A binder at this site faces a mixed chemical problem: exposed greasy side chains lie across β-strands, with acidic and basic residues close by. It must cover the nonpolar surface without stranding a charge away from water. The target is a nuclear transport factor 2 family protein from Enterobacteriaceae, and the binder is a nanobody.

Target sequence: MEGALAGVVERYLTMWAGGNSGVVPGLYHPAATLYAPGHCICTGEQDIGAQLSGYRASFADSETQLHHLIVRKDPHEPIRLSLRWSLLTWHDGYGKFGAPTRKPISITGISQLELRDGLIFREYLGIDELAIWSQIVN

Starting nanobody: QVQLVESGGGLVQAGGSLRLSCAASGIILRNQDLAWYRQDPGKQRALVARIQVGMPPIYDDSVKGRFTISRDNAKNTVHLQMNSLKPEDTAVYYCNALSRSRYRFYWGQGTQVTVSS

This is the structural model for those sequences.
Amino acid sequence: MEGALAGVVERYLTMWAGGNSGVVPGLYHPAATLYAPGHCICTGEQDIGAQLSGYRASFADSETQLHHLIVRKDPHEPIRLSLRWSLLTWHDGYGKFGAPTRKPISITGISQLELRDGLIFREYLGIDELAIWSQIVN
Amino acid sequence: QVQLVESGGGLVQAGGSLRLSCAASGIILRNQDLAWYRQDPGKQRALVARIQVGMPPIYDDSVKGRFTISRDNAKNTVHLQMNSLKPEDTAVYYCNALSRSRYRFYWGQGTQVTVSS
């Protein structure tokens, strides 16, 4: 059980680290829902991949750091994970944040994941996009 | 405390050379990604050169062939050799480091480079 959870966490963080890659196959449940900044609700692996690609295409490949992980296991309930992570990278690509500026970008993410069948079935993603834009324009 | 300190700036005639240095304390630069940025009067900071661990350097098109970024792990420094300087190279130059061990970017205070005609 803990080894399987570590595998999901590792794949999730690796997805953020690879700025030019799309969603890692087999990470999201086919019926998954992503709640992203700006009241974006994405359903299904393809829709989620497109949404996340906008972030990842904007930034160079780097290394994600996990700062805190909380695991909640209740009887008869899905496993829930809460992650606080960061990505220190550069604005090297075209994506959600316009033309590349090559500026250093610090991203802090908070992700709440609900698992089903060892896959992410629901995600609430918190990224401060205004802070990203502030680093780009200042 | 982590501190980056630039030196080697100054006034130079067009066509001349300068060597900028950035000394680090509180972190070991060997495993960090390093860069030089410039800030023109009234403009935002712009990348000049970046050297990442295990990768070839990246240069802005305007300085390719004239500037060389390098690291000296023994001295814990990063350098920018600036040759064939032009008046448009006039700016404040900033050292920048990505520290993966400290989970943050660090900046120096900057050094002025002035290239006269």

All structures and outcomes here are computed, with nothing measured. Numbering runs sequentially along each chain, without an antibody scheme. Mutations are always in the nanobody, and each candidate is built from and compared with the working design, the best so far.

## Candidate 1

Phe105Asp is predicted to weaken binding sharply. In the starting design, this CDR3 phenylalanine rests on target Leu88, Pro104 and Ile105. The mutant yields no reliable pose, so its contacts cannot be read, but a short, charged side chain is probably a poor substitute on such a nonpolar patch. Phe105 stays.

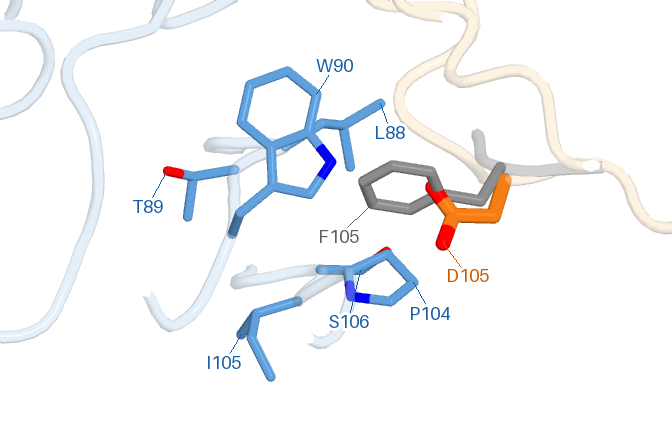
Phe105Asp laid onto the earlier pose, with the old side chain gray, the new one orange, and target residues including Leu88, Pro104 and Ile105 blue. Throughout, dashed lines are the polar contacts of just the one model drawn; the text goes by what most predictions agree on, which may be fewer bonds.

## Candidate 2

With Met55Lys + Tyr103Phe, predicted affinity rises. Tyr103 in CDR3 touched only target Gln65, whereas Phe103 spreads across target Glu63 to Gln65 and Ser86 to Leu88. Losing the hydroxyl may let the ring settle against these strands. In CDR2, Met55 had no consistent partner, and Lys55 just grazes target Asp61. The two effects cannot be separated, and both mutations enter the working design.

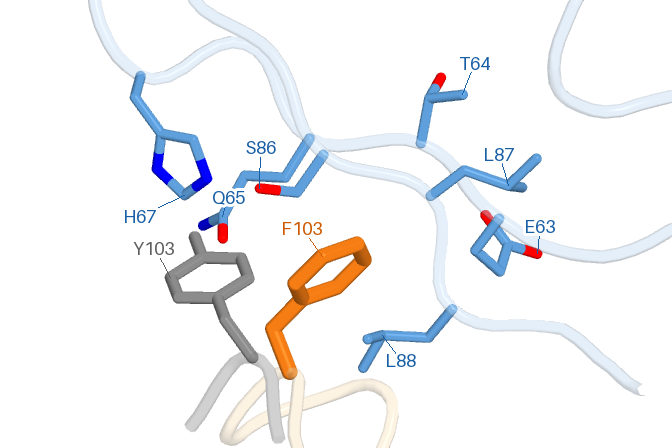
Tyr103Phe with target Glu63, Gln65, Ser86 and Leu88.

## Candidate 3

Asn96Gly leaves predicted affinity about level. Neither residue at this CDR3 position makes a lasting target contact. Nearby changes may cancel: nanobody Arg100, for example, gives up its salt bridge to target Glu63 but hydrogen-bonds to target Ser62. The mutation is not kept.

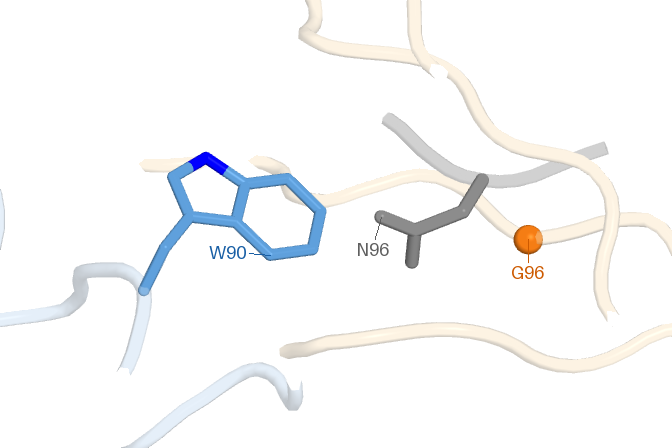
Asn96Gly with target Trp90.

## Candidate 4

Arg50Lys ranks far lower. At this CDR2 position, both side chains lie against target Trp90 and form a salt bridge with target Asp92, so the contacts do not explain the drop. Arginine's flat guanidinium group may suit the indole ring and carboxylate better than lysine's compact amine. Arg50 remains.

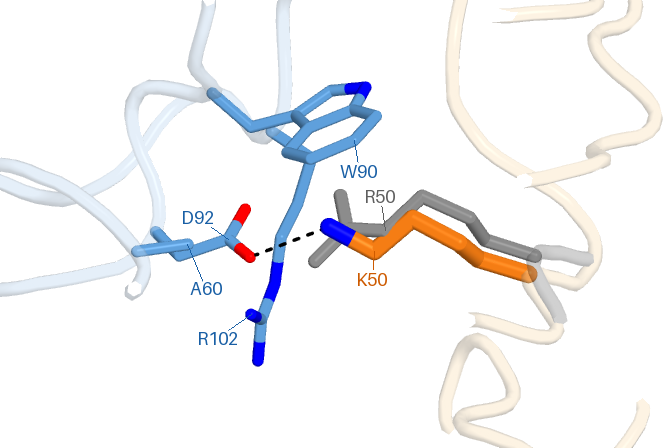
Arg50Lys with target Trp90, Asp92 and Arg102.

## Candidate 5

Predicted affinity falls with Phe105Tyr. The ring keeps target Leu88 and Pro104 and adds hydrogen bonds to the backbone of target Thr89 and Ile105, but loses the contact Phe105 now has with target Trp90. The new bonds may not repay that loss and the cost of taking a hydroxyl out of water. The working design stands.

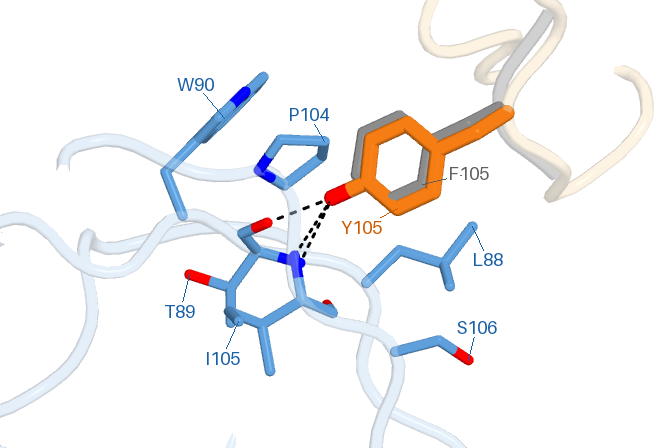
Phe105Tyr with target Leu88, Thr89, Trp90, Pro104 and Ile105.

## Candidate 6

Phe103Ile + Arg104Tyr + Phe105Trp, all in CDR3, is predicted to weaken binding greatly. Ile103 reaches target Gln65, His67 and Leu88, a smaller footprint than the ring's. Trp105 holds target Trp90 and Pro104 but loses Leu88, which position 104 only brushes before and after. Poorer coverage of the strands is a plausible cause, though no one mutation can be blamed. None is kept.

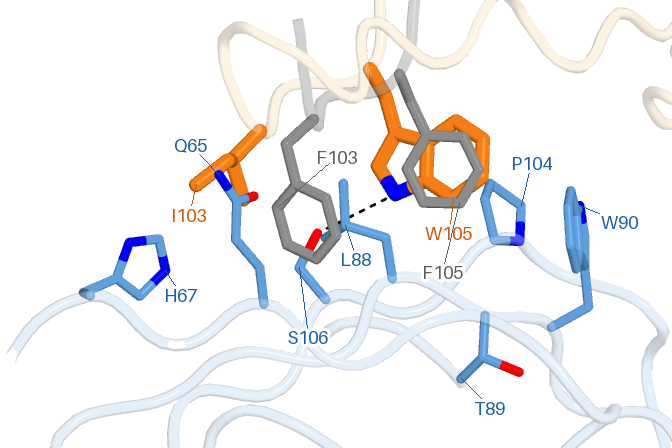
Phe103Ile and Phe105Trp with target Gln65, His67, Leu88, Trp90 and Pro104.

## Candidate 7

Asp33Ser is predicted to strengthen binding. Both residues sit against target Trp90 from CDR1, while elsewhere nanobody Lys55 gains a salt bridge to target Asp61 and nanobody Leu98 reaches target Glu63. A small, neutral side chain probably fits better than a carboxylate beside an indole ring and an acidic stretch. Ser33 joins the working design.

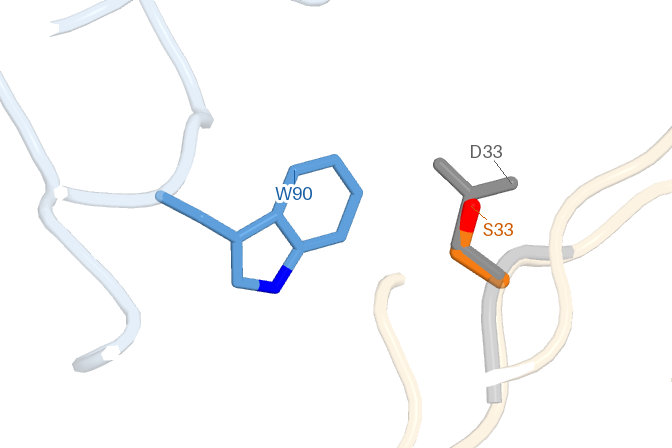
Asp33Ser with target Trp90.

## Candidate 8

For Ser99Gly + Phe103Tyr + Phe105Leu, predicted affinity is lower. Tyr103 hydrogen-bonds to target Gln65 and touches His67, but abandons Ser86 to Leu88. Leu105 leaves target Leu88 and Trp90 for a spot along Pro104 to Ser106. Position 99 hardly meets the target either way. CDR3 appears to lose part of its nonpolar seat, and the set is discarded.

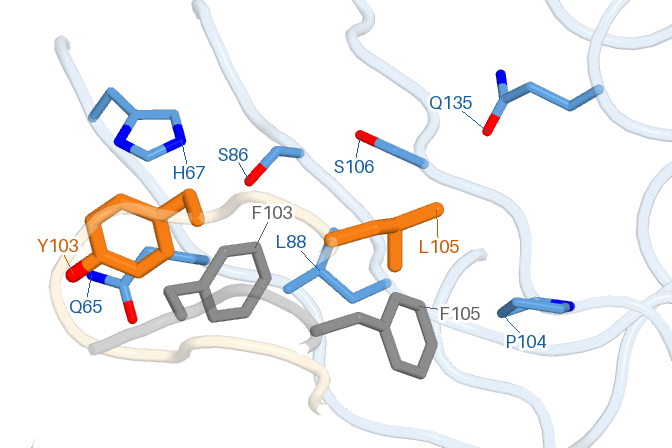
Phe103Tyr and Phe105Leu with target Gln65, His67, Leu88, Pro104 and Ser106.

## Candidate 9

Predicted affinity falls steeply with Arg50Glu. Reversing the charge turns a potential repulsion from target Arg102 into a salt bridge, but forfeits the contacts with target Trp90 and Asp92. Nanobody Gln52 also loses target Trp90. Arginine's original partners seem to be worth more than the new ion pair, and Arg50 is retained.

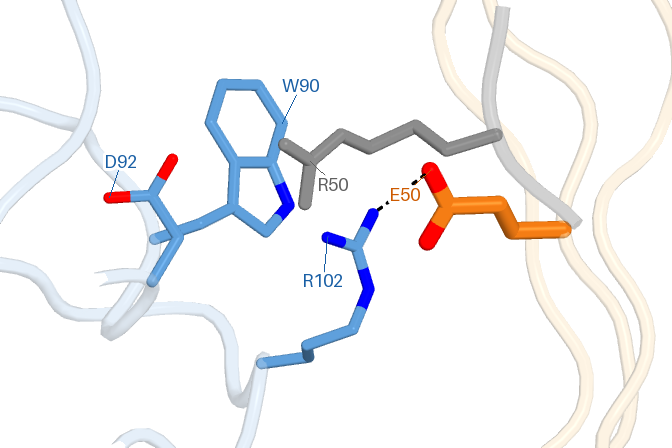
Arg50Glu with target Trp90, Asp92 and Arg102.

## Candidate 10

Arg100Lys + Phe103Tyr + Phe105Ala ranks much lower. Lys100 preserves the salt bridge to target Glu63 without arginine's close packing there. Tyr103 again meets only target Gln65 and His67, and Ala105 makes no stable contact. Giving up both phenylalanine footprints likely leaves too much greasy surface uncovered. Nothing carries forward.

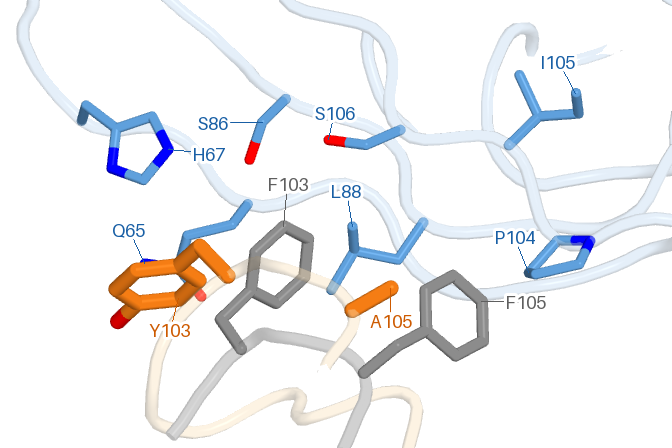
Phe103Tyr and Phe105Ala with target Gln65, His67, Leu88 and Pro104.

## Candidate 11

With Leu98Ile + Arg100Tyr + Phe105Trp, predicted affinity is far lower. Ile98 keeps target Leu88 and Trp90 but loses Glu63, while Tyr100 touches that glutamate without being able to form a salt bridge. Trp105 trades target Trp90 for Ser106, and nanobody Phe103 also slips off target Glu63. A looser hold around this acid may contribute. The working design is unchanged.

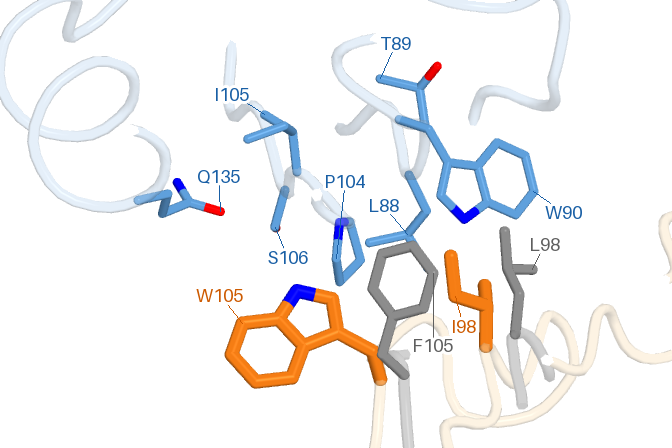
Leu98Ile and Phe105Trp with target Leu88, Trp90, Pro104 and Ser106.

## Candidate 12

Ser33Asn + Arg50Ser + Arg104Gly is predicted to weaken binding substantially. Asn33 adds a hydrogen bond to the backbone of target Asp61, and Gly104 remains peripheral. Ser50 still touches target Trp90, but the salt bridge to Asp92 is gone, as is the one from nanobody Lys55 to target Asp61. Losing Arg50 is a likely contributor, given the earlier single mutations there. All three are dropped.

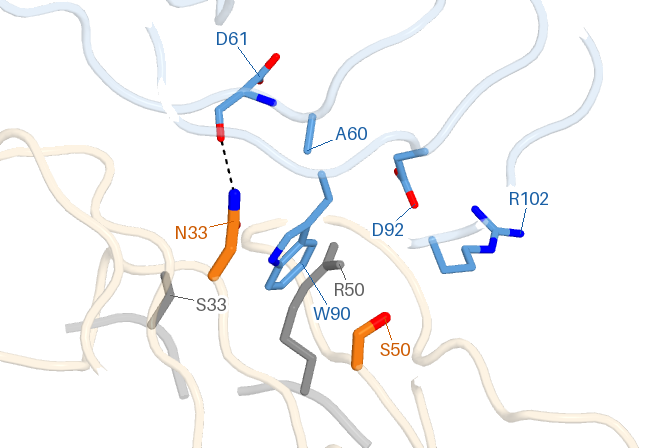
Ser33Asn and Arg50Ser with target Asp61, Trp90, Asp92 and Arg102.

## Candidate 13

Ser33Leu ranks lower. Leucine contacts target Trp90 as serine does, but nanobody Gln52 loses its own contact with that ring. The larger side chain may crowd its neighbor, offsetting any benefit of extra hydrophobicity. Ser33 stays.

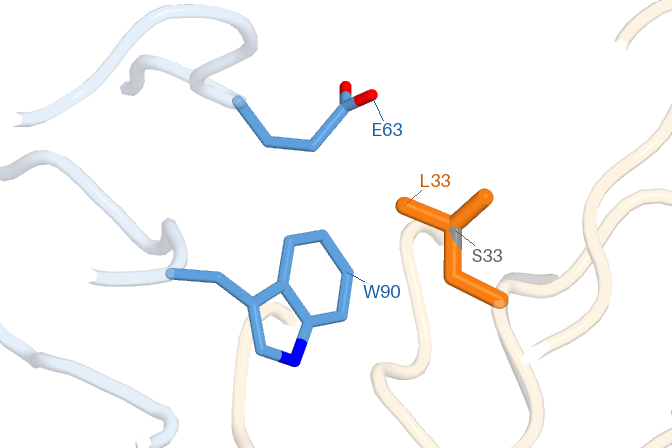
Ser33Leu with target Glu63 and Trp90.

## Candidate 14

Predicted affinity is higher with Gln52Arg + Leu98Met + Phe105Trp. In CDR2, Arg52 turns a hydrogen bond to target Asp61 into a salt bridge and still lies on target Trp90. Met98 keeps leucine's partners, target Glu63, Leu88 and Trp90. Trp105 covers target Leu88, Thr89, Trp90 and Pro104 and hydrogen-bonds to the Ile105 backbone. Target Arg102 gains a salt bridge with nanobody Asp60 and a backbone hydrogen bond with nanobody Arg50.

In candidates 6 and 11, Trp105 missed either Leu88 or Trp90 of the target, so its fit seems to depend on its neighbors. No mutation earns sole credit, and all three enter the working design.

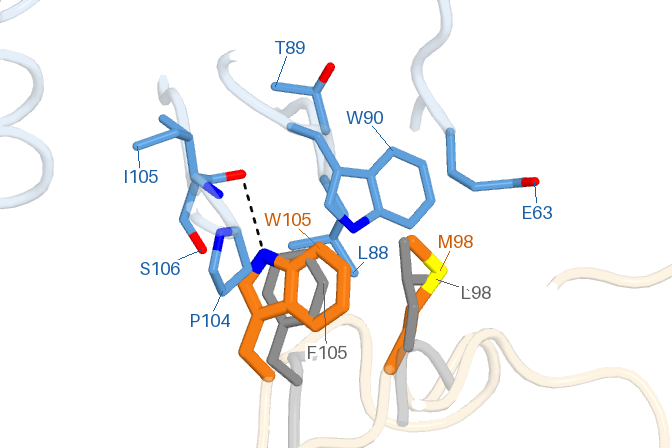
Leu98Met and Phe105Trp with target Glu63, Leu88, Thr89, Trp90, Pro104 and Ile105.

## Candidate 15

Arg50Tyr + Phe103Gln + Arg104Trp ranks far lower. No dependable pose emerges, so only the old contacts offer clues. Tyrosine cannot replace the salt bridge from Arg50 to target Asp92, and polar glutamine is unlikely to match Phe103 on the strands, while Arg104 had little contact to lose. The set is not adopted.

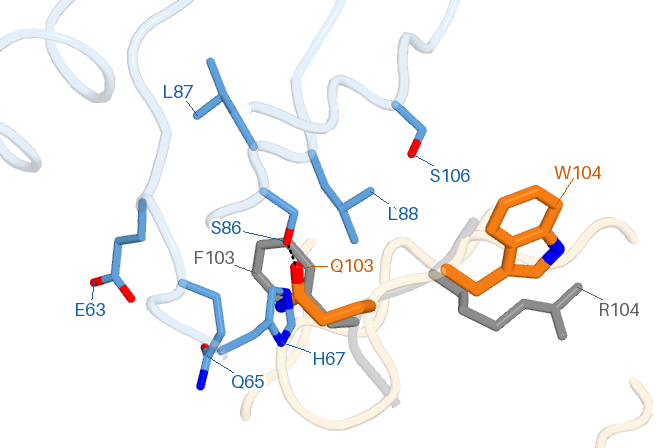
Phe103Gln and Arg104Trp with target Glu63, Gln65, Ser86 and Leu88.

## What the predictions favor

The best design is candidate 14, which carries Asp33Ser + Gln52Arg + Met55Lys + Leu98Met + Tyr103Phe + Phe105Trp. It ranks far above the start, with a confidently modelled interface.

Final nanobody: QVQLVESGGGLVQAGGSLRLSCAASGIILRNQSLAWYRQDPGKQRALVARIRVGKPPIYDDSVKGRFTISRDNAKNTVHLQMNSLKPEDTAVYYCNAMSRSRFRWYWGQGTQVTVSS

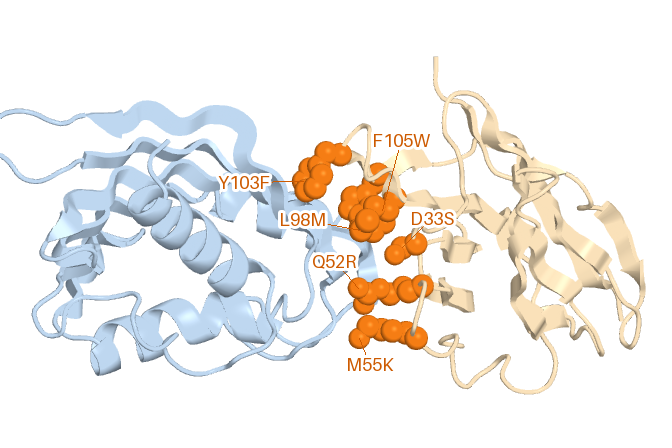
The final complex, with the target pale blue, the nanobody pale orange, and side chains that differ from the start as orange spheres.

The predictions favor broad nonpolar coverage of target Leu88, Trp90 and Pro104 and the adjoining strand. On the nanobody, that means phenylalanine at 103, leucine or methionine at 98, and phenylalanine or, with suitable neighbors, tryptophan at 105. Small, neutral serine suits position 33.

Around this core, they favor positive partners for the target's acids: nanobody Arg50 for Asp92, Arg52 and Lys55 for Asp61, and Arg100 for Glu63. Of these, only Arg50 is tested alone. The unchanged framework residues Tyr37, Gln44, Leu47, Asp60 and Trp107 hold target Arg102 to Pro104 and Val137.

The predictions argue against replacing nanobody Arg50, even with lysine, against aspartate or leucine at 33, and against aspartate or tyrosine at 105. Above all, they discourage trading aromatic packing on this target for an extra polar contact.